A lone phenylalanine, the only aromatic residue in the chain, sat near the N-terminus of the target, a conserved protein from Tepidicaulis (the sequence may be just one domain). The binder was a three-helix miniprotein of 94 residues. All structures and effects here were computed, and none rested on a binding measurement.

Target sequence: MDRFAGSVDRLEALLNRRMAQGRKVGGGDAAGDLAGLRGDKARLEEELNVMKAEVRRLSTMNERASQDITSAVDGIRKILAAG

Starting binder: IKKAIKELEKMLKKPEKQLEQLEKLLKKPKKSEDEEDDDDVDEVKDLIKKLKKLIKNNKRNIQILKKLIKILKIVEKDPSPETKEEALAALDAL

Here is the predicted structure of the unmutated complex.
Amino acid sequence: MDRFAGSVDRLEALLNRRMAQGRKVGGGDAAGDLAGLRGDKARLEEELNVMKAEVRRLSTMNERASQDITSAVDGIRKILAAG
Amino acid sequence: IKKAIKELEKMLKKPEKQLEQLEKLLKKPKKSEDEEDDDDVDEVKDLIKKLKKLIKNNKRNIQILKKLIKILKIVEKDPSPETKEEALAALDAL
Repeated sequence: MDRFAGSVDRLEALLNRRMAQGRKVGGGDAAGDLAGLRGDKARLEEELNVMKAEVRRLSTMNERASQDITSAVDGIRKILAAG
Repeated sequence: IKKAIKELEKMLKKPEKQLEQLEKLLKKPKKSEDEEDDDDVDEVKDLIKKLKKLIKNNKRNIQILKKLIKILKIVEKDPSPETKEEALAALDAL
């Protein structure tokens, strides 16, 4: 979970940089602006991919927890019915 | 039964920690300007939707675990047949 919080902070920082870079676009050289935007896009895409992987991992763990809980309920039901 | 309660309490720690982290992530709203690529915004929106779904499911799992612990503690203190029938009915309500 700590890696997840760090990834979110990094994504927020990249979003803030993109907003700041967006302000510069209107006054910059078109070729230089495009190269800068391409670099920022690649960085945001990487952070998005990291976040997607973390969400997928958490989803798998959540699904497993749901299965474990269902099994525990069933086991407890059997114990109570037997006694 | 005490061993089952301990196991369930152990199982509760991880989802509660995950819920706290998931809610912190959702609390930081995405305020982006219109100059961003629409595809990137849509992917972030999809992730937020998936996060909201995970939070909802995690909260449900936590509530079920808490109710299971409560039911088992009651049966532990009073293992009468009447209490066990009430516990079974409560389990069916989960």

At the start, binder helix 1 touched that phenylalanine, target Phe4. Helix 2 ran along the target from Leu48 to Leu80, and helix 3 met target Ile76, Arg77 and Leu80. Each trial edited the binder and was compared with the incumbent, the best design so far, which only an improvement could replace.

Applied to the starting design, Asp40→Val was predicted to be binding-neutral. This loop aspartate had formed a salt bridge with target Arg18 but lay near the like charge of target Glu45. Valine packed on target Leu44 instead, and the pose shifted. The lost attraction was plausibly offset by less repulsion and new nonpolar contact.

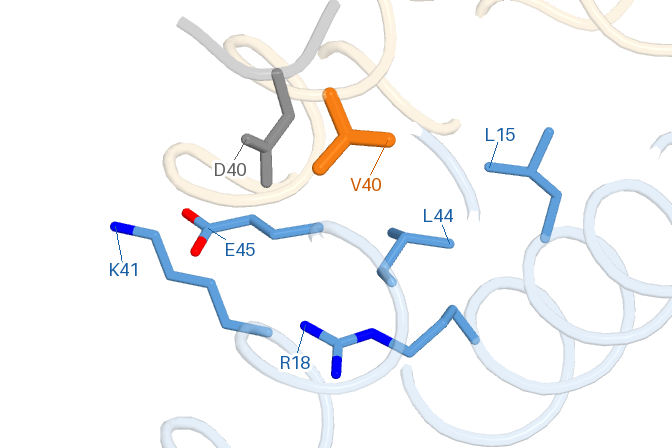
Asp40→Val near target Arg18, Leu44 and Glu45, with the old side chain gray, the new orange and target residues blue, as in all close-ups. Only one of the repeated predictions is pictured each time, with dashes for its possible hydrogen bonds; some don't hold up in repeat predictions, and the text doesn't count them.

For Gln18→His, Leu25→Ile and Leu94→Ile together, the predicted effect on binding was neutral. In helix 1, position 18 exchanged target Leu58 for Met1 and Met61, while Ile25 kept target Phe4 and added Val8. The terminal residue 94 lost a marginal touch on target Val73.

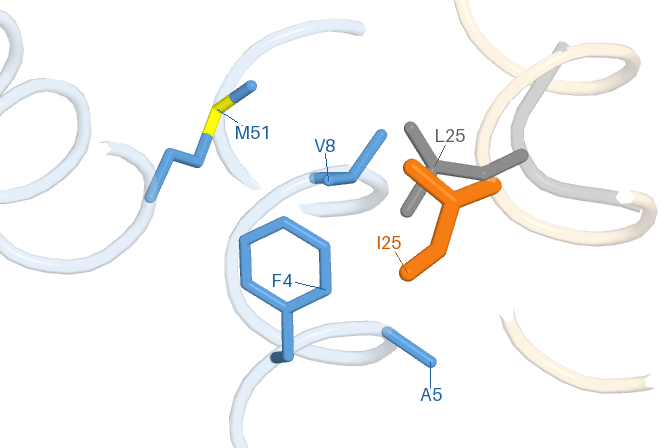
Leu25→Ile beside target Phe4, Ala5 and Val8.

With Pro29→Val, Glu35→Phe and Asp40→Val, recognition of the target was predicted to improve, and this design became the incumbent. Phe35, in helix 1, packed on target Arg18 where glutamate had made no steady contact; an aromatic ring can lie against arginine's long side chain. Val29 made no steady contact, though replacing proline may have steadied the helix, and Val40 only grazed target Leu48. Since Val40 alone had been neutral, the gain presumably needed one or both of the other edits.

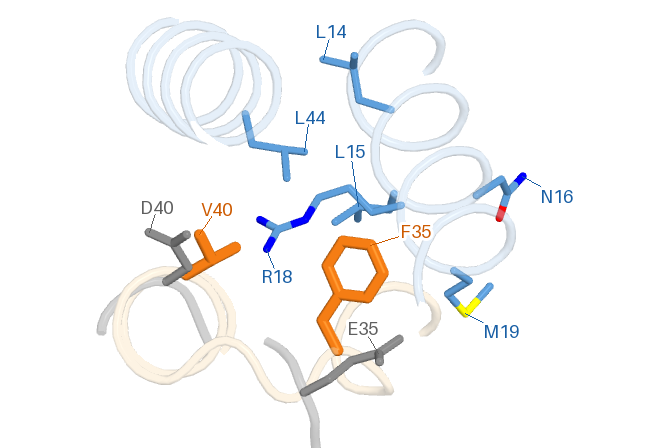
Glu35→Phe and Asp40→Val near target Leu15, Arg18 and Leu44, with the old binder laid onto the new pose.

The variant with Leu47→Ile and Leu68→Pro was classed as affinity-lowering in the model. Both positions lay in helix 2. Ile47 kept target Lys52 and traded Val55 for Met51, while Pro68 kept target Val73 but lost Ile76. Proline lacks a backbone NH and tends to kink helices, making it the likelier culprit, though neither edit was isolated.

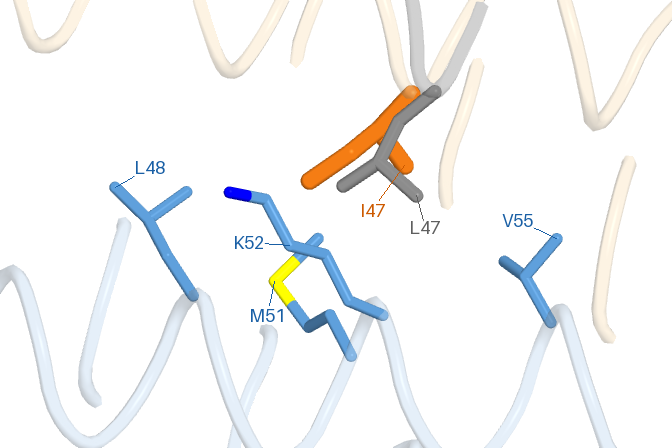
Leu47→Ile among target Met51, Lys52 and Val55.

Applied to the incumbent, Leu22→Gly with Asn61→Gln was computed to be binding-neutral. Position 22 touched the target only faintly before and after. In helix 2, Gln61 retained asparagine's hydrogen bond to target Ser66 and packing on Ile69, adding a hydrogen bond to the target's Asn62 backbone. Either amide apparently suited this spot.

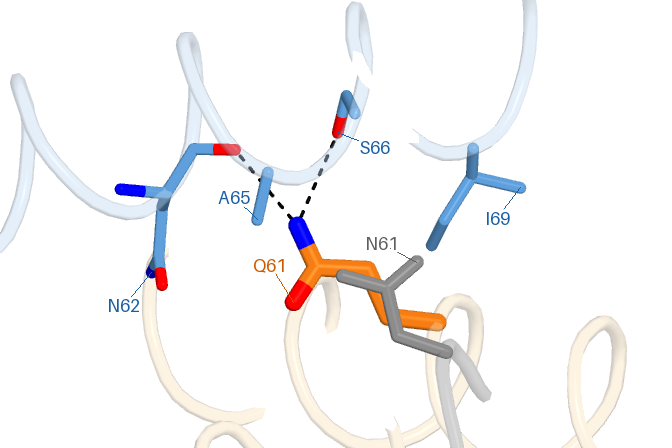
Asn61→Gln beside target Asn62, Ser66 and Ile69.

Lys50→Arg with Leu88→Met had a neutral predicted effect on binding. Arginine packed on target Val55 as lysine had, both offering a long aliphatic stem. In helix 3, Met88 kept target Leu80 and Ala81 but lost Arg77, preserving the nonpolar part of the patch.

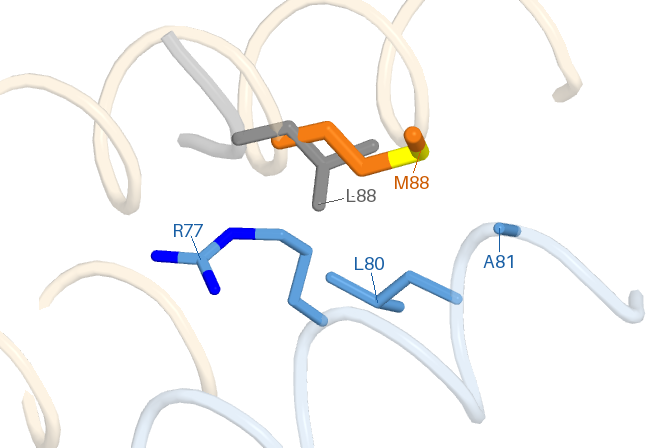
Leu88→Met against target Arg77, Leu80 and Ala81.

When Asp37→Ser and Asn61→Arg were made, predicted recognition deteriorated, and the binder could not be placed with confidence. Asp37, in the loop, had paired with target Lys41, and Asn61 had hydrogen-bonded to target Ser66. Removing that charge or forcing a long cation into the amide's place could have been responsible, but there were no reliable new contacts to decide between them.

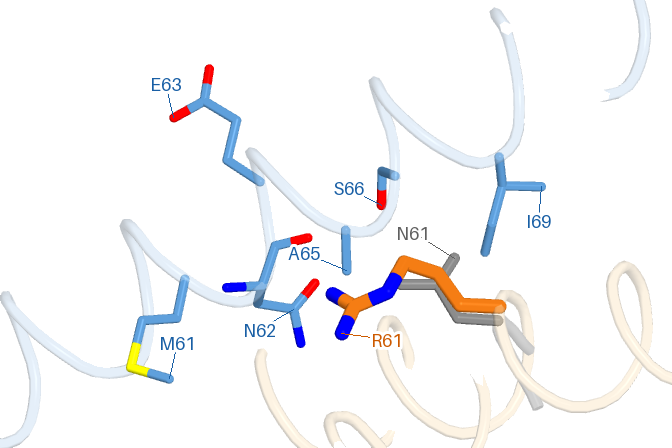
Asn61→Arg near target Asn62, Ser66 and Ile69, with the variant laid onto the earlier pose.

The variant with Gln21→Met and Leu47→Val was predicted to be affinity-preserving. Gln21 had only brushed target Phe4, whereas methionine packed on target Ala5 and Val8. The shorter Val47 scarcely reached target Lys52 and Val55, so a gain on helix 1 may have balanced a loss on helix 2.

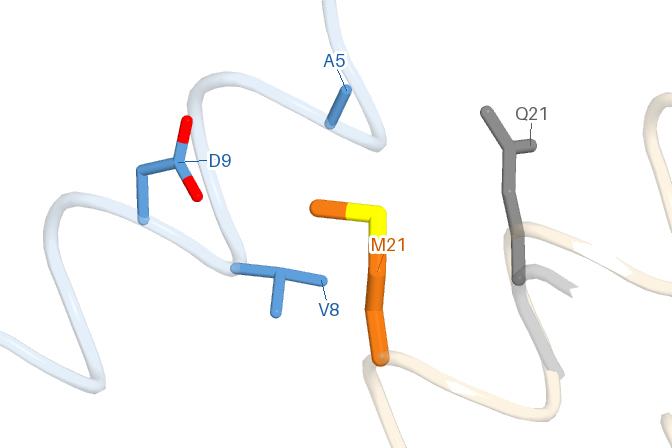
Gln21→Met beside target Ala5 and Val8, with the old binder laid onto the new pose.

Applied together, Glu43→Asp, Asn61→His and Leu65→Ala disfavored predicted binding. In helix 2, Asp43 preserved both the salt bridge to target Lys52 and the packing on Leu48. His61 still touched target Ser66 and Ile69, but its hydrogen bond moved from Ser66 to Asn62. Ala65 lost leucine's contact with target Ile69. Suspicion therefore fell on positions 61 and 65, without separating them.

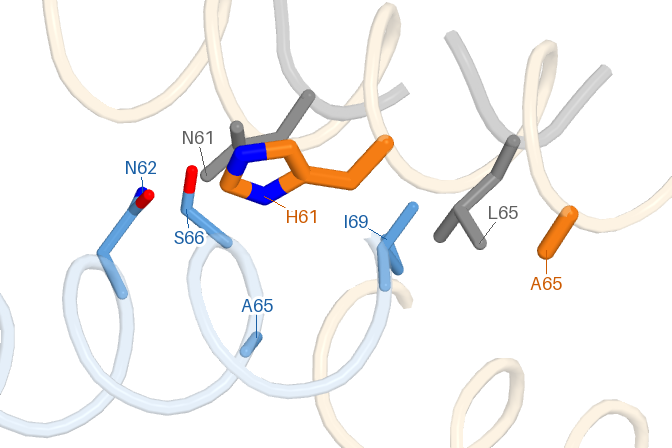
Asn61→His and Leu65→Ala facing target Asn62, Ser66 and Ile69.

For Ser32→Leu, the predicted effect was favorable for binding, and it joined the incumbent. Serine, in helix 1, had touched target Leu15; leucine packed on target Leu11 and Glu12. Binder Leu22 and Leu25 also gained target Met1, though some other contacts lapsed. A larger hydrophobic side chain probably seated this helix better against the target's N-terminal helix.

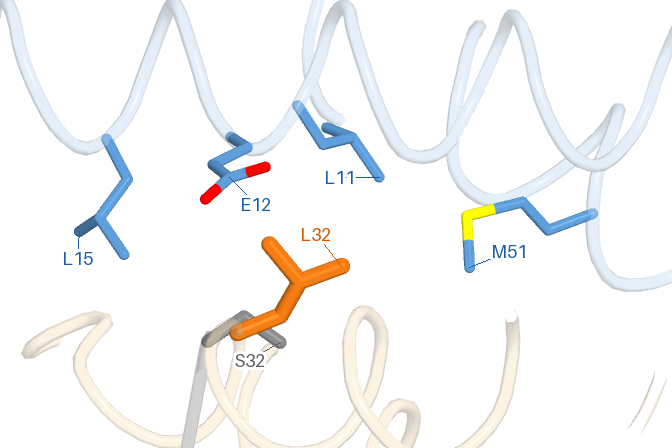
Ser32→Leu among target Leu11, Glu12 and Leu15.

With Asp34→Ala, Phe35→Asp and Asn58→Ser, recognition was expected to continue essentially unaltered. Asp34 and Phe35 had both packed on target Leu15, and Phe35 also on Leu44; neither replacement made steady contact. Position 58 still only skimmed target Asn62. New packing elsewhere, including binder Met11 on target Ala72, may have compensated. In this setting the ring was dispensable.

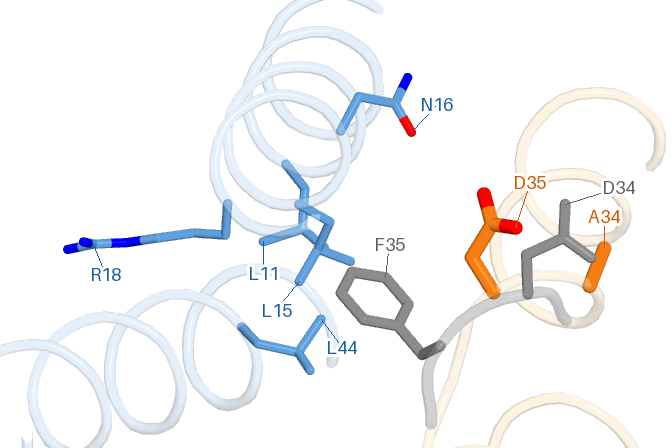
Phe35→Asp and Asp34→Ala near target Leu15 and Leu44.

The variant with Leu8→Phe and Val29→Glu was computed to be strongly affinity-lowering. Val29 had by now come to pack on target Phe4 and Val8, but glutamate only brushed target Leu15, and the pose shifted. Position 8 remained marginal, moving from target Ala72 and Ile76 to Ile69. The cost of burying a charge against a hydrophobic patch was a likely cause, although Phe8 could have contributed.

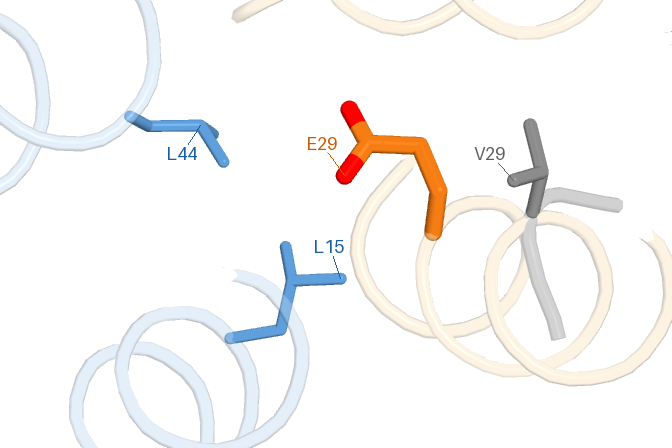
Val29→Glu near target Leu15 and Leu44, with the old binder laid onto the new pose.

Applied to the incumbent, Asp34→Met with Val40→Thr was binding-neutral in the prediction. Met34 loosened the contact with target Leu15. Threonine, shaped like valine but more polar, kept target Leu48 and lost Leu44. These edges of the interface seemed tolerant.

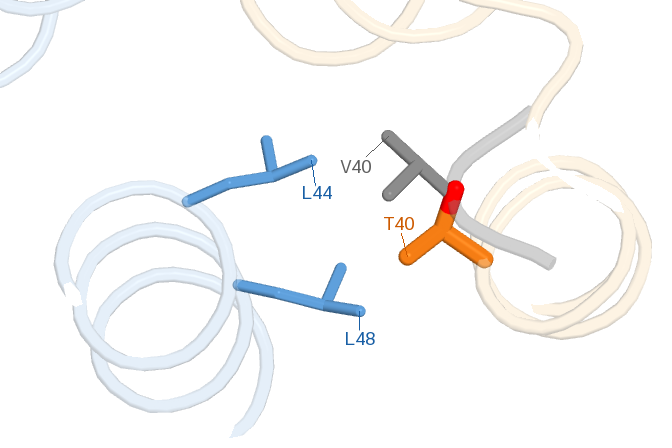
Val40→Thr beside target Leu44 and Leu48.

For Met11→Asn, Val29→Trp and Asn57→Glu, the predicted effect on binding was strongly unfavorable, and no reliable pose emerged. Met11 had packed on target Asp68 and Ile69, Val29 on target Phe4 and Val8, and Asn57 had hydrogen-bonded to target Asn62. Tryptophan may have been too bulky for valine's place, but lost nonpolar packing at 11 or a new charge at 57 could also have explained the result.

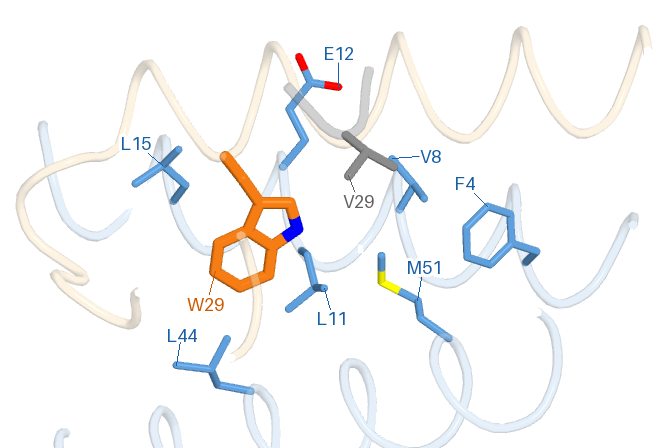
Val29→Trp near target Phe4, Val8 and Leu11, with the variant laid onto the earlier pose.

After Leu22→Trp, Lys31→Ile and Asp34→Met, predicted recognition stayed about the same. Trp22 kept target Met1 and added Leu58, while Met34 kept target Leu15 and added Met19. Ile31 gave up lysine's salt bridge to target Glu12, perhaps cancelling the benefit of the extra packing.

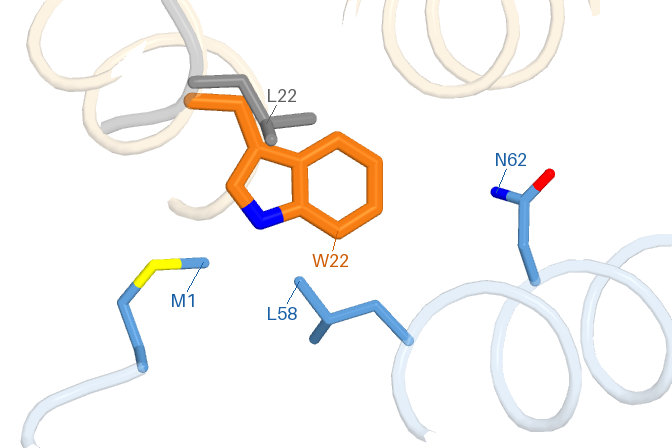
Leu22→Trp beside target Met1 and Leu58.

Variant Lys84→Leu was modelled as affinity-preserving. In helix 3, lysine had grazed target Leu80 and Gly83, whereas leucine packed on Leu80. A contact so near the target's C-terminus may have been too exposed to matter.

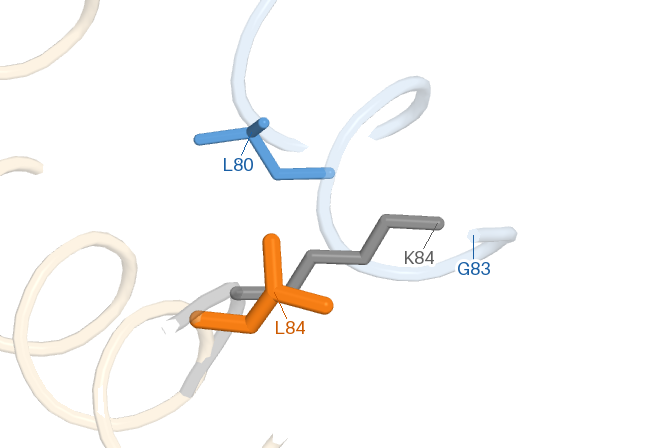
Lys84→Leu near target Leu80 and Gly83.

Applied to the incumbent, Lys84→Thr was predicted to be binding-neutral. Threonine also packed on target Leu80, while binder Val75 lost its contact there. Charged, nonpolar and small polar residues thus served about equally at 84.

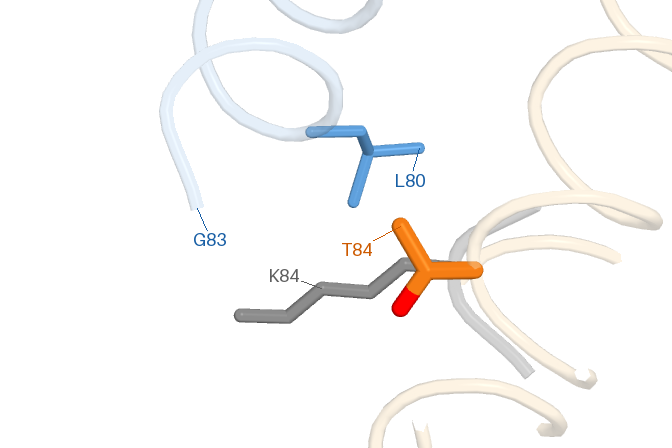
Lys84→Thr near target Leu80 and Gly83.

Leu32→Ala had an unfavorable predicted effect on binding. Alanine lost leucine's packing on target Leu11 and Glu12 and scarcely reached Leu15. Binder Val29 also lost target Phe4, and binder Leu22 and Leu25 lost target Met1. With serine and alanine both inferior to leucine, position 32 appeared to need nonpolar bulk to anchor helix 1.

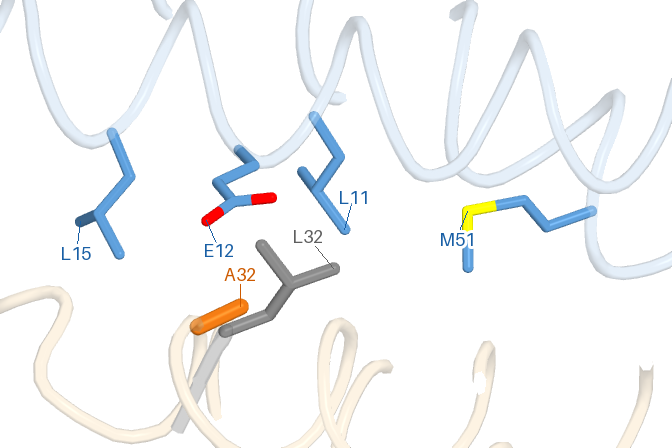
Leu32→Ala among target Leu11, Glu12 and Leu15.

With Leu25→Ser and Glu43→Asp, recognition was predicted to improve greatly, and both entered the incumbent. Leu25 had packed on target Met1, Phe4 and Ala5; serine kept only Phe4. Asp43 retained the salt bridge to target Lys52 and now packed on Lys52 and Leu48. Binder Leu32 gained target Val8, and binder Phe35 gained target Glu12 and Asn16 while losing Leu44. Shorter side chains may have let the helices settle closer, but neither edit was isolated, Asp43 had earlier appeared in a poorer variant, and the contacts did not fully explain so large a gain.

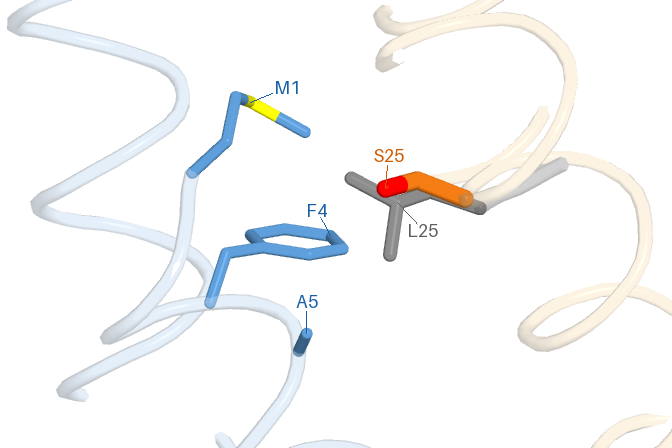
Leu25→Ser beside target Met1, Phe4 and Ala5.

The best design overall carried Leu25→Ser, Pro29→Val, Ser32→Leu, Glu35→Phe, Asp40→Val and Glu43→Asp. It was predicted to bind far better than the start, with a confidently modelled interface.

Final binder: IKKAIKELEKMLKKPEKQLEQLEKSLKKVKKLEDFEDDDVVDDVKDLIKKLKKLIKNNKRNIQILKKLIKILKIVEKDPSPETKEEALAALDAL

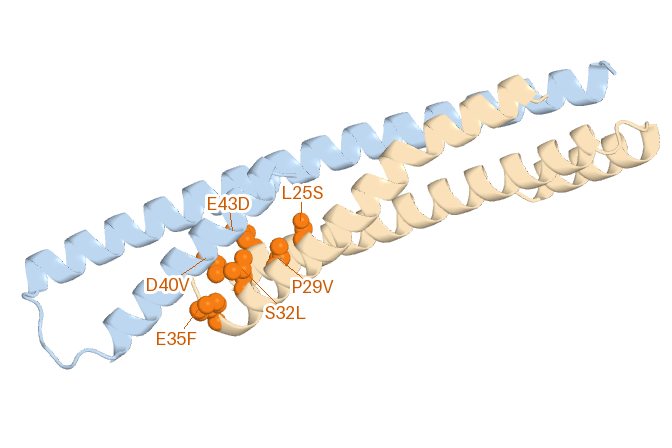
The whole final complex, with the target pale blue, the binder pale orange and side chains that differ from the start as orange spheres.

The predictions favored hydrophobic cover for the target's N-terminal helix. The clearest case was leucine at binder position 32, against target Val8, Leu11, Glu12 and Leu15, with valine at 29 on target Phe4 nearby. Serine at 25 and aspartate at 43 were favored as a pair.

Binder leucines 47, 54, 65, 68, 72, 88 and 91 followed the target's nonpolar stripe from Met51 to Leu80, though none was tested singly. Polar partners completed the modelled interface: an amide at 61 for target Ser66, Asn57 for target Asn62, Lys28 for target Asp9, and aspartates at 37 and 39 for target Arg18, at 43 for target Lys52 and at 92 for target Arg77. Binder positions 22, 34, 35, 40 and 84 tolerated varied side chains.

The predictions argued against a small residue at 32. Less conclusively, since these came with other edits, they also disfavored charge or great bulk at 29, arginine or histidine at 61, alanine at 65 and proline within helix 2.